# Nanobody design against a bacterial DUF721 protein

The target is a bacterial DUF721 domain-containing protein.

Target sequence: MNTLSSILEKIFSDPTLRSHYVEAKILTLYPRAVGKKIAGISKAVSFSNGILVVRVSSAAWRNELNLMTLQIREILNKELGEQKINKIIFR

Starting nanobody, numbered sequentially along the chain: QVQLQESGGGLVQPGGSLRLSCAASGRTVSSIMDSWFRQAPGKEREFVATAFWATGRTFYADSVQGRFTVSRDNAKNTVYLQMNSLKPEDTAVYYCAINRDLVLSPEYFYWGQGTQVTVSS

The predicted pose of the binder on its target:
């Protein structure tokens, strides 16, 4: 009997815990994936249904990040190893 | 290599409180989730609590909801389990577990050695 494996399977089988794990994973990854400059002026605040919400410190930076949306999404999905993020909202 | 050490267990009367600590040493790794499990004599190890630090969300087994609280001191790289209103059925060895990597699988969890909690009058 592998009790560690069955405990982890319980966590994975609970859809609520699983979705919170995925959100936590993406939010934790964000500053590493985008680098110090972007992480210093923005913060990932939520992820659900393929949509990542990022709070940005100023309108000027929000405009810059909007121009970089595809690049940022590609970086994050590459770091995740799969295509989970479909849209980024900079607000 | 991450090493985990639980502490704070002991003998306590029903209705009492204990605070367990889980200190991580070795290479420092940001954890996505920190969890507590327990194993009573003759039983399977069971889930107690977990916290997702990026979101601040916490989840508890039904049997401990409202009595136990998970917290963390980032400066000390230490996770806590505050246990209040303890009952004899809380008697168990308590283990902390942290997920080191961005992959949720057995090889990326680190477990401590456990700390004994005994609730008896």
């Amino acid at each position: 009997m592998n009790t560690l494996s069955s405990i982890l399977e319980k966590i994975f089988s609970d859809p609520t815990l699983r979705s919170h794990y995925v959100e936590a994973k993406i939010l934790t990854l964000y500053p590493r994936a985008v680098g110090k400059k972007i992480a210093g002026i923005s913060k990932a605040v939520s992820f659900s249904n393929g949509i990542l919400v990022v709070r940005v410190s100023s309108a000027a930076w929000r405009n810059e990040l909007n121009l970089m949306t595809l690049q940022i999404r590609e970086i994050l999905n590459k770091e995740l190893g799969e295509q989970k993020i479909n849209k980024i909202i900079f607000r | 290599q991450v090493q985990l050490q639980e502490s704070g267990g002991g003998l306590v009367q029903p209705g009492g409180s204990l605070r367990l600590s889980c200190a991580a040493s070795g290479r420092t790794v940001s954890s996505i989730m920190d969890s507590w499990f327990r194993q009573a004599p003759g039983k399977e190890r069971e889930f107690v609590a977990t916290a997702f630090w990026a979101t601040g969300r916490t989840f508890y087994a039904d049997s401990v909801q409202g009595r136990f609280t998970v917290s963390r001191d980032n400066a000390k790289n230490t996770v806590y389990l505050q246990m209040n209103s303890l009952k004899p059925e809380d008697t168990a060895v308590y283990y902390c577990a942290i997920n080191r990597d961005l992959v949720l699988s057995p090889e990326y969890f680190y477990w401590g050695q456990g700390t004994q909690v005994t609730v008896s009058s």

All structures and effects on binding described here are inferred by computation, not measured.

## CDR2 and CDR3 around target Y21

Trial 1 combines F52W in CDR2 with L102S in CDR3. Binder F52 rests against target L17, H20, Y21 and A24, while L102 touches target K25 and L29 and makes a backbone hydrogen bond to K25. The modelled interaction gets much weaker, and no reliable pose emerges. Tryptophan may be too bulky for the site, but the two mutations cannot be judged separately.

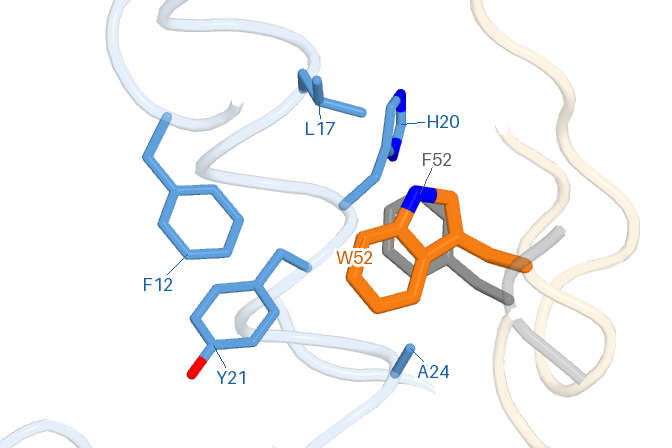
F52W, with the old side chain in gray, the new one in orange, and target F12, L17, H20, Y21 and A24 in blue. Here and below, any dashes link polar atoms that lie close in one sampled model; some don't hold up in repeat predictions, and the text doesn't count them.

Trial 2, again from the starting design, pairs F52V with L104V. It shortens both the side chain facing target L17, H20, Y21 and A24 and a CDR3 leucine lying against target F12 and Y21. The pair is predicted to impair binding severely. There is no trustworthy pose to inspect, though one or both valines may fall short of the surface previously covered.

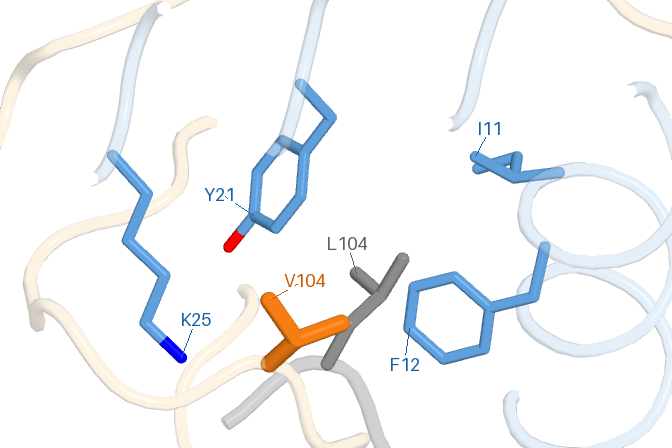
L104V beside target I11, F12, Y21 and K25.

Trial 3 makes two CDR3 mutations, R100H and L102G. Binder R100 has no stable contact with the target, and L102 is the leucine against target K25 and L29. Together they are predicted to improve binding, and this design becomes the parent sequence.

H100 also lacks a stable contact, while G102 keeps the backbone hydrogen bond to target K25 and adds one to Y21. Elsewhere, binder I32 reaches target T28, and binder F37 leaves target I7. Glycine's flexibility may let the loop settle against the helix, although neither mutation is tested alone.

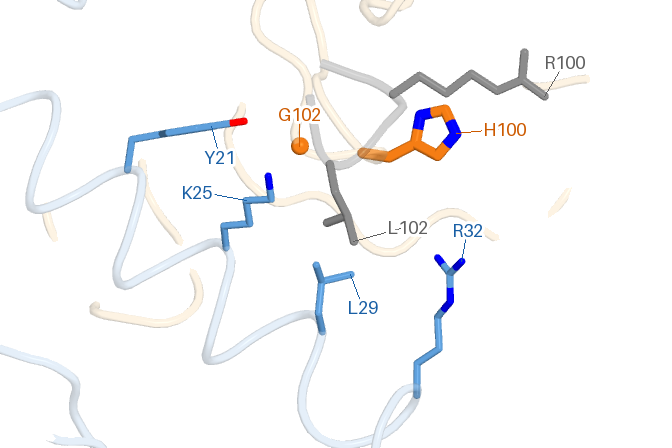
L102G and R100H, shown with target Y21, K25, L29 and R32.

Trial 4, F52Y, adds a hydroxyl to the ring that sits among target L17, H20, Y21 and A24. This is predicted to be harmful and is not kept. The tyrosine retains the H20, Y21 and A24 contacts but trades packing against L17 for a hydrogen bond to its backbone, and binder F59 picks up target T16. The new bond probably does not repay the lost packing and the cost of taking a hydroxyl out of water.

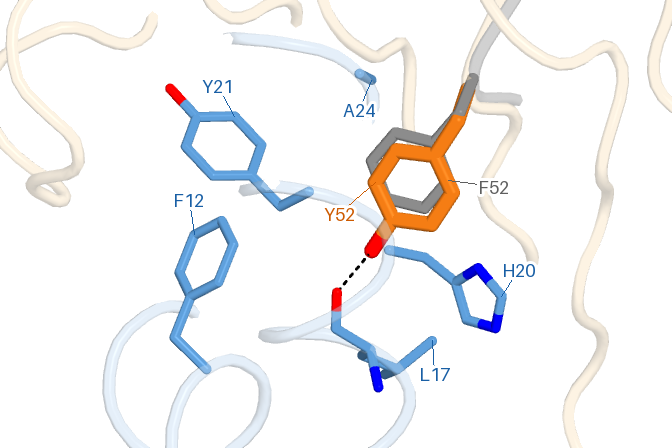
F52Y among target F12, L17, H20, Y21 and A24.

## The target's N-terminal helix and the surface around A24

Trial 5 tests F109I at the end of CDR3, where the phenylalanine touches target L8. The modelled interaction gets weaker, so F109 stays. Isoleucine reaches both target L4 and L8, but binder P106 loses its own contact with L8. A flat ring may support the packing of this loop better than a branched side chain does.

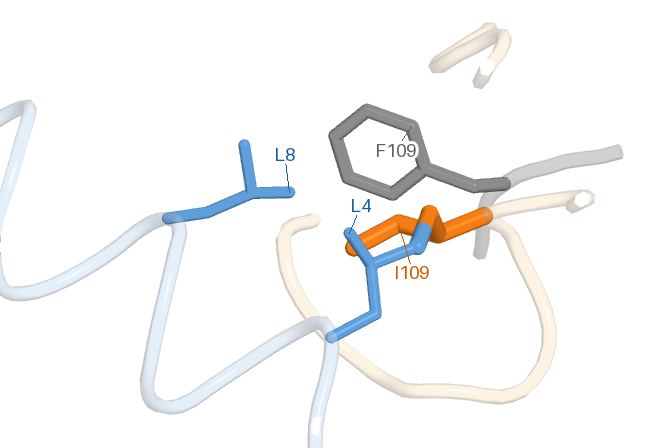
F109I next to target L4 and L8.

Trial 6 introduces I32Y in CDR1, replacing an isoleucine that lies across target Y21, A24, K25 and T28. Predicted binding suffers badly, and the mutation is dropped. The complex cannot be placed with confidence, so contacts offer no explanation. One possibility is that the hydroxyl at the tip of the ring finds neither room nor a partner.

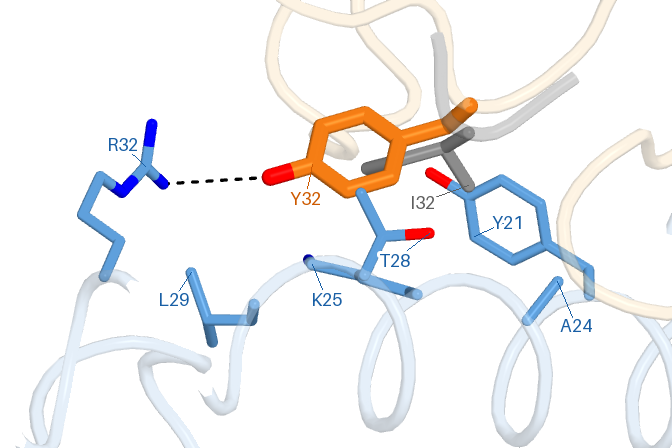
I32Y with target Y21, A24, K25, T28, L29 and R32.

Trial 7 joins A54G in CDR2 to P106E in CDR3. The alanine touches target L27, and the proline covers target L4, S5 and L8. The combination is predicted to impair binding, leaving the parent sequence unchanged.

G54 only grazes target A24, L27 and T28, E106 finds no lasting contact, and binder G102 loses its hydrogen bond to target K25. Binder F37, T55 and F109 gain contacts with target I7, A24 and L4, respectively. These gains apparently fail to offset the loosening of both loops, but either mutation could be responsible.

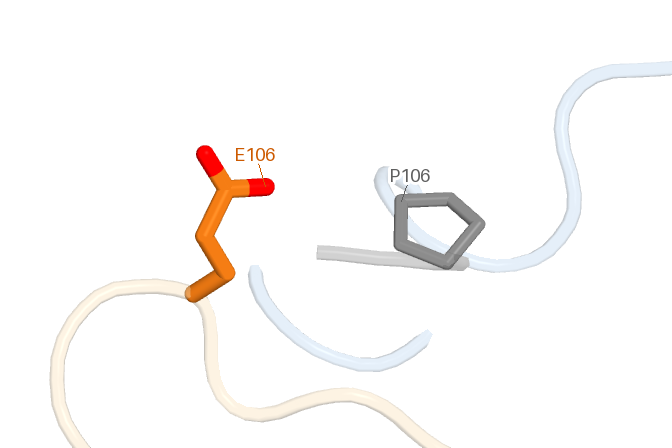
P106E, with the old binder overlaid on the new pose.

In trial 8, M33I in CDR1 comes with T55K in CDR2. The methionine contacts target F12 and Y21, and the threonine contacts target E23. The modelled interaction becomes far weaker, and neither mutation is retained. Lysine could in principle pair with E23, but no dependable pose supports that. Its length, or the branching of isoleucine close to the backbone, may disturb the fit.

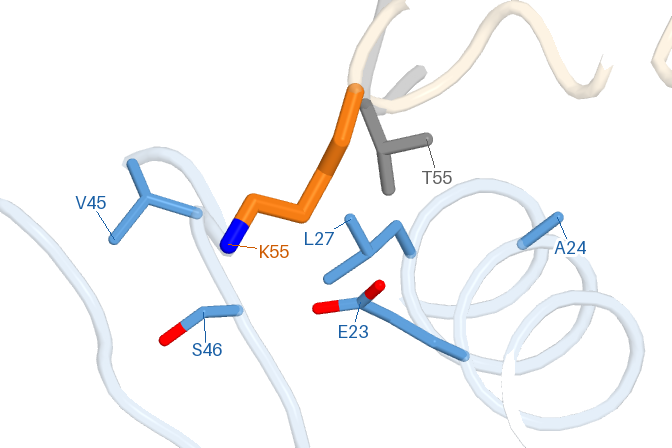
T55K near target E23, A24, L27, V45 and S46.

## The nonpolar surface from target L4 to Y21

Trial 9 makes N99L in CDR3, where the asparagine only brushes target Y21. The mutation is predicted to be harmless but brings no clear gain, so it is not adopted. Leucine does settle against Y21, while binder M33 loses contact with that ring. One nonpolar contact seems simply to replace another.

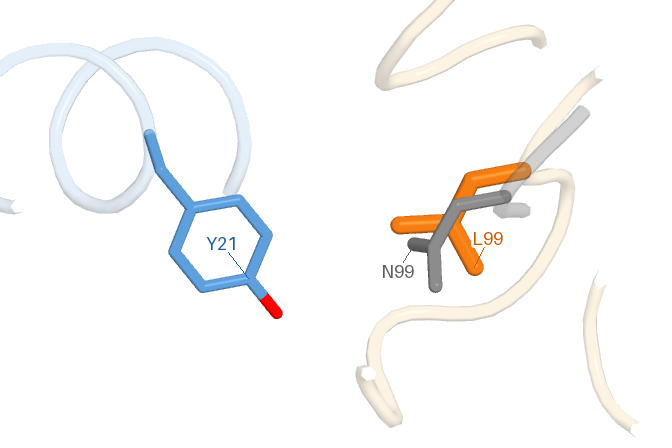
N99L beside target Y21.

Trial 10, L104D, puts a negative charge in place of the leucine against target F12 and Y21. Predicted binding is about the same, and the parent sequence keeps L104. The aspartate has no consistent partner, binder G102 loses its hydrogen bond to target Y21, and binder P106 leaves target S5. In return, binder R57 hydrogen-bonds to target H20, and binder F37 and F109 reach target I7 and L4. These adjustments may compensate for the missing leucine.

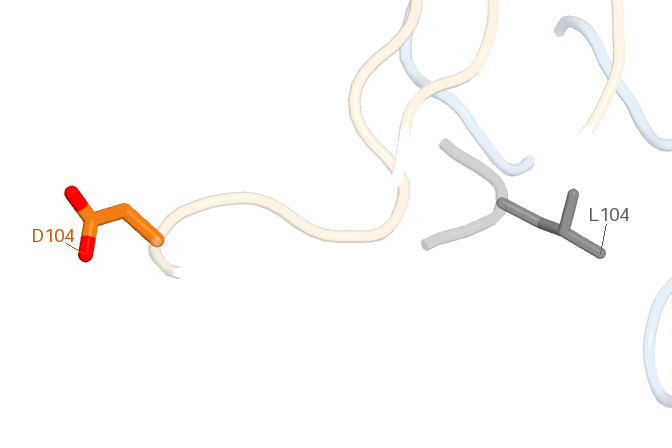
L104D, with the old binder superimposed on the new pose.

Trial 11 tries F52M, exchanging the ring against target L17, H20, Y21 and A24 for a flexible nonpolar chain. The modelled interaction holds steady, and F52 remains. Methionine touches the same residues, while nearby binder T55 gains target A24 and binder A54 loses target L27. This suggests that the site needs well-fitting hydrophobic bulk, which need not be aromatic.

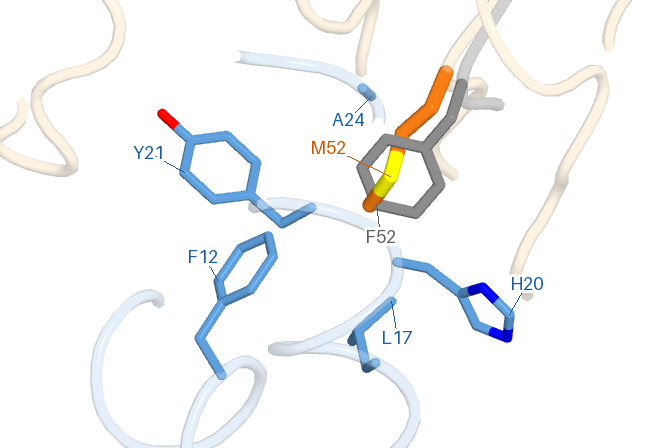
F52M with target F12, L17, H20, Y21 and A24.

Trial 12, F52S, replaces the same ring on the same patch with a small polar side chain. It is predicted to be very harmful and is discarded. No credible pose results, but serine probably cannot cover the surface that phenylalanine and methionine both fill. Together with the tolerance of L104D, this makes F52V the likelier cause of the loss in trial 2.

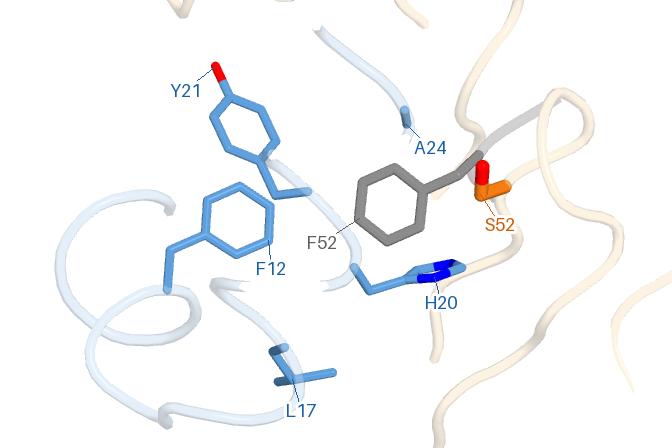
F52S with target F12, L17, H20, Y21 and A24.

Trial 13 applies P106D to the proline over target L4, S5 and L8. The prediction shows little change in binding, so P106 is carried on. The pose shifts, leaving the aspartate just skimming target F12 and Y21. Binder G102 loses its hydrogen bonds to target Y21 and K25, and binder L104 leaves target F12, while framework residues F37 and R45 meet target I7. The nanobody seems able to make up for the proline by repositioning.

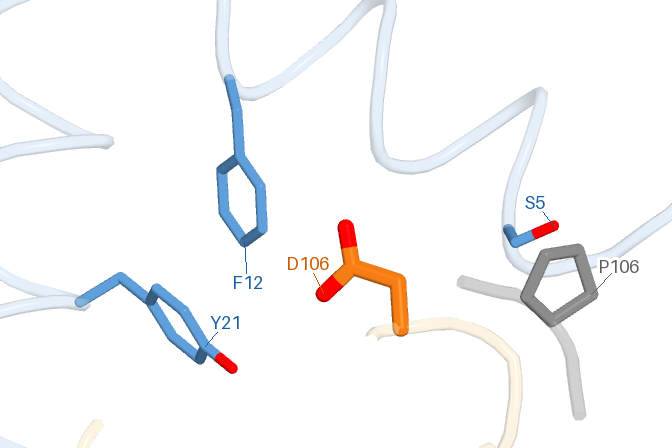
P106D with target S5, F12 and Y21, the old binder laid onto the new pose.

## CDR1 and CDR2 along target Y21 to T28

Trial 14 makes I32F, at the isoleucine spanning target Y21, A24, K25 and T28. The modelled interaction gets stronger, and F32 enters the parent sequence. The ring contacts Y21, A24 and K25 but gives up T28. Binder F59 gains target T16, while binder M33 and A54 lose target Y21 and L27.

The contacts alone do not explain the gain, though a flat ring may fit this helix face more snugly. The contrast with I32Y points to tyrosine's hydroxyl as the liability, since it is all that distinguishes the two side chains.

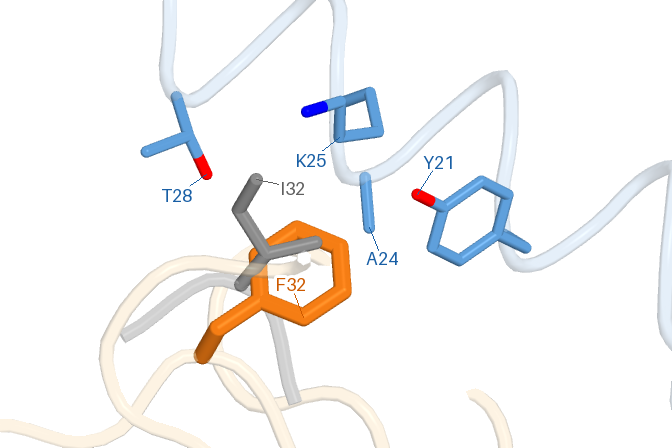
I32F alongside target Y21, A24, K25 and T28.

Trial 15, T55S, removes a methyl group from the CDR2 residue touching target E23. This is predicted to be helpful, and S55 joins the parent sequence. Serine keeps the E23 contact, and binder R57 now also lies against that glutamate. The smaller side chain may give the positively charged arginine room to approach its negatively charged partner.

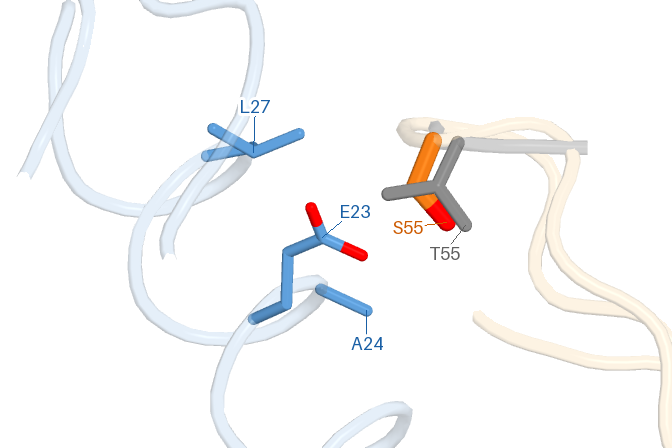
T55S near target E23, A24 and L27.

Trial 16 uses F32W to enlarge the ring resting on target Y21, A24 and K25. The mutation is predicted to impair binding, so F32 stays. Tryptophan preserves those contacts and adds target T28, and framework F47 meets target L17. Touching more of the target is evidently not enough, and the larger ring may sit less comfortably on the helix.

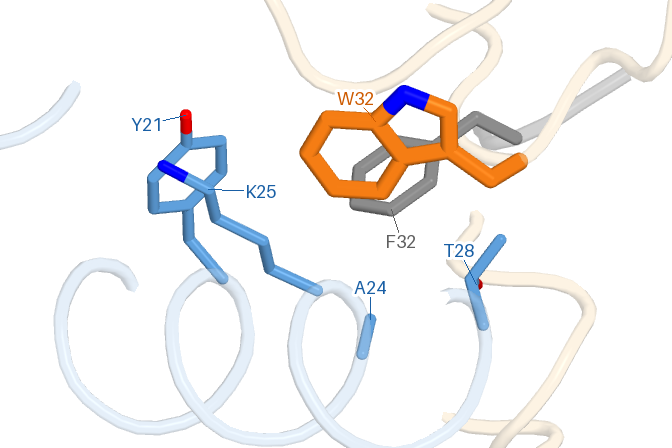
F32W alongside target Y21, A24, K25 and T28.

## The whole interface

The best design is the one from trial 15, carrying I32F, T55S, R100H and L102G. Its modelled interaction is much stronger than that of the starting nanobody, and its interface is predicted with moderate confidence.

Final sequence: QVQLQESGGGLVQPGGSLRLSCAASGRTVSSFMDSWFRQAPGKEREFVATAFWASGRTFYADSVQGRFTVSRDNAKNTVYLQMNSLKPEDTAVYYCAINHDGVLSPEYFYWGQGTQVTVSS

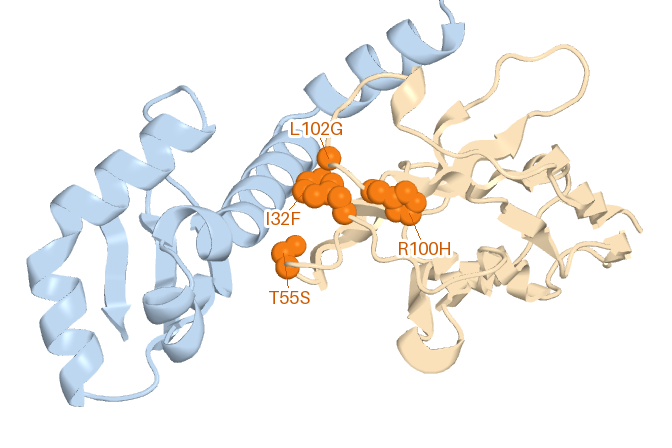
The final complex, with the target in pale blue, the binder in pale orange and the side chains that differ from the start as orange spheres.

The predictions favor nonpolar side chains of the right size around target Y21 and A24, supplied by binder positions 32 and 52. Phenylalanine does best among the residues tried at 32, and phenylalanine or methionine suits 52. Tyrosine is disfavored at both, as are tryptophan at 32 and serine at 52. Tryptophan and valine at 52, isoleucine at 33 and lysine at 55 are also suspect, although each appears only in a double mutation.

Beside this core, the favored arrangement has a small serine at binder position 55, with R57 forming a salt bridge to target E23. In CDR3, glycine at 102, introduced together with H100, hydrogen-bonds to target Y21 through its backbone, so a large side chain appears unnecessary there.

On the target's N-terminal helix, binder P106, F109 and W111 together cover target L4, S5 and L8, and the predictions prefer phenylalanine to isoleucine at 109. Binder positions 99, 104 and 106 are more forgiving: leucine at 99, or aspartate at either 104 or 106, rearranges the contacts with little effect on predicted binding.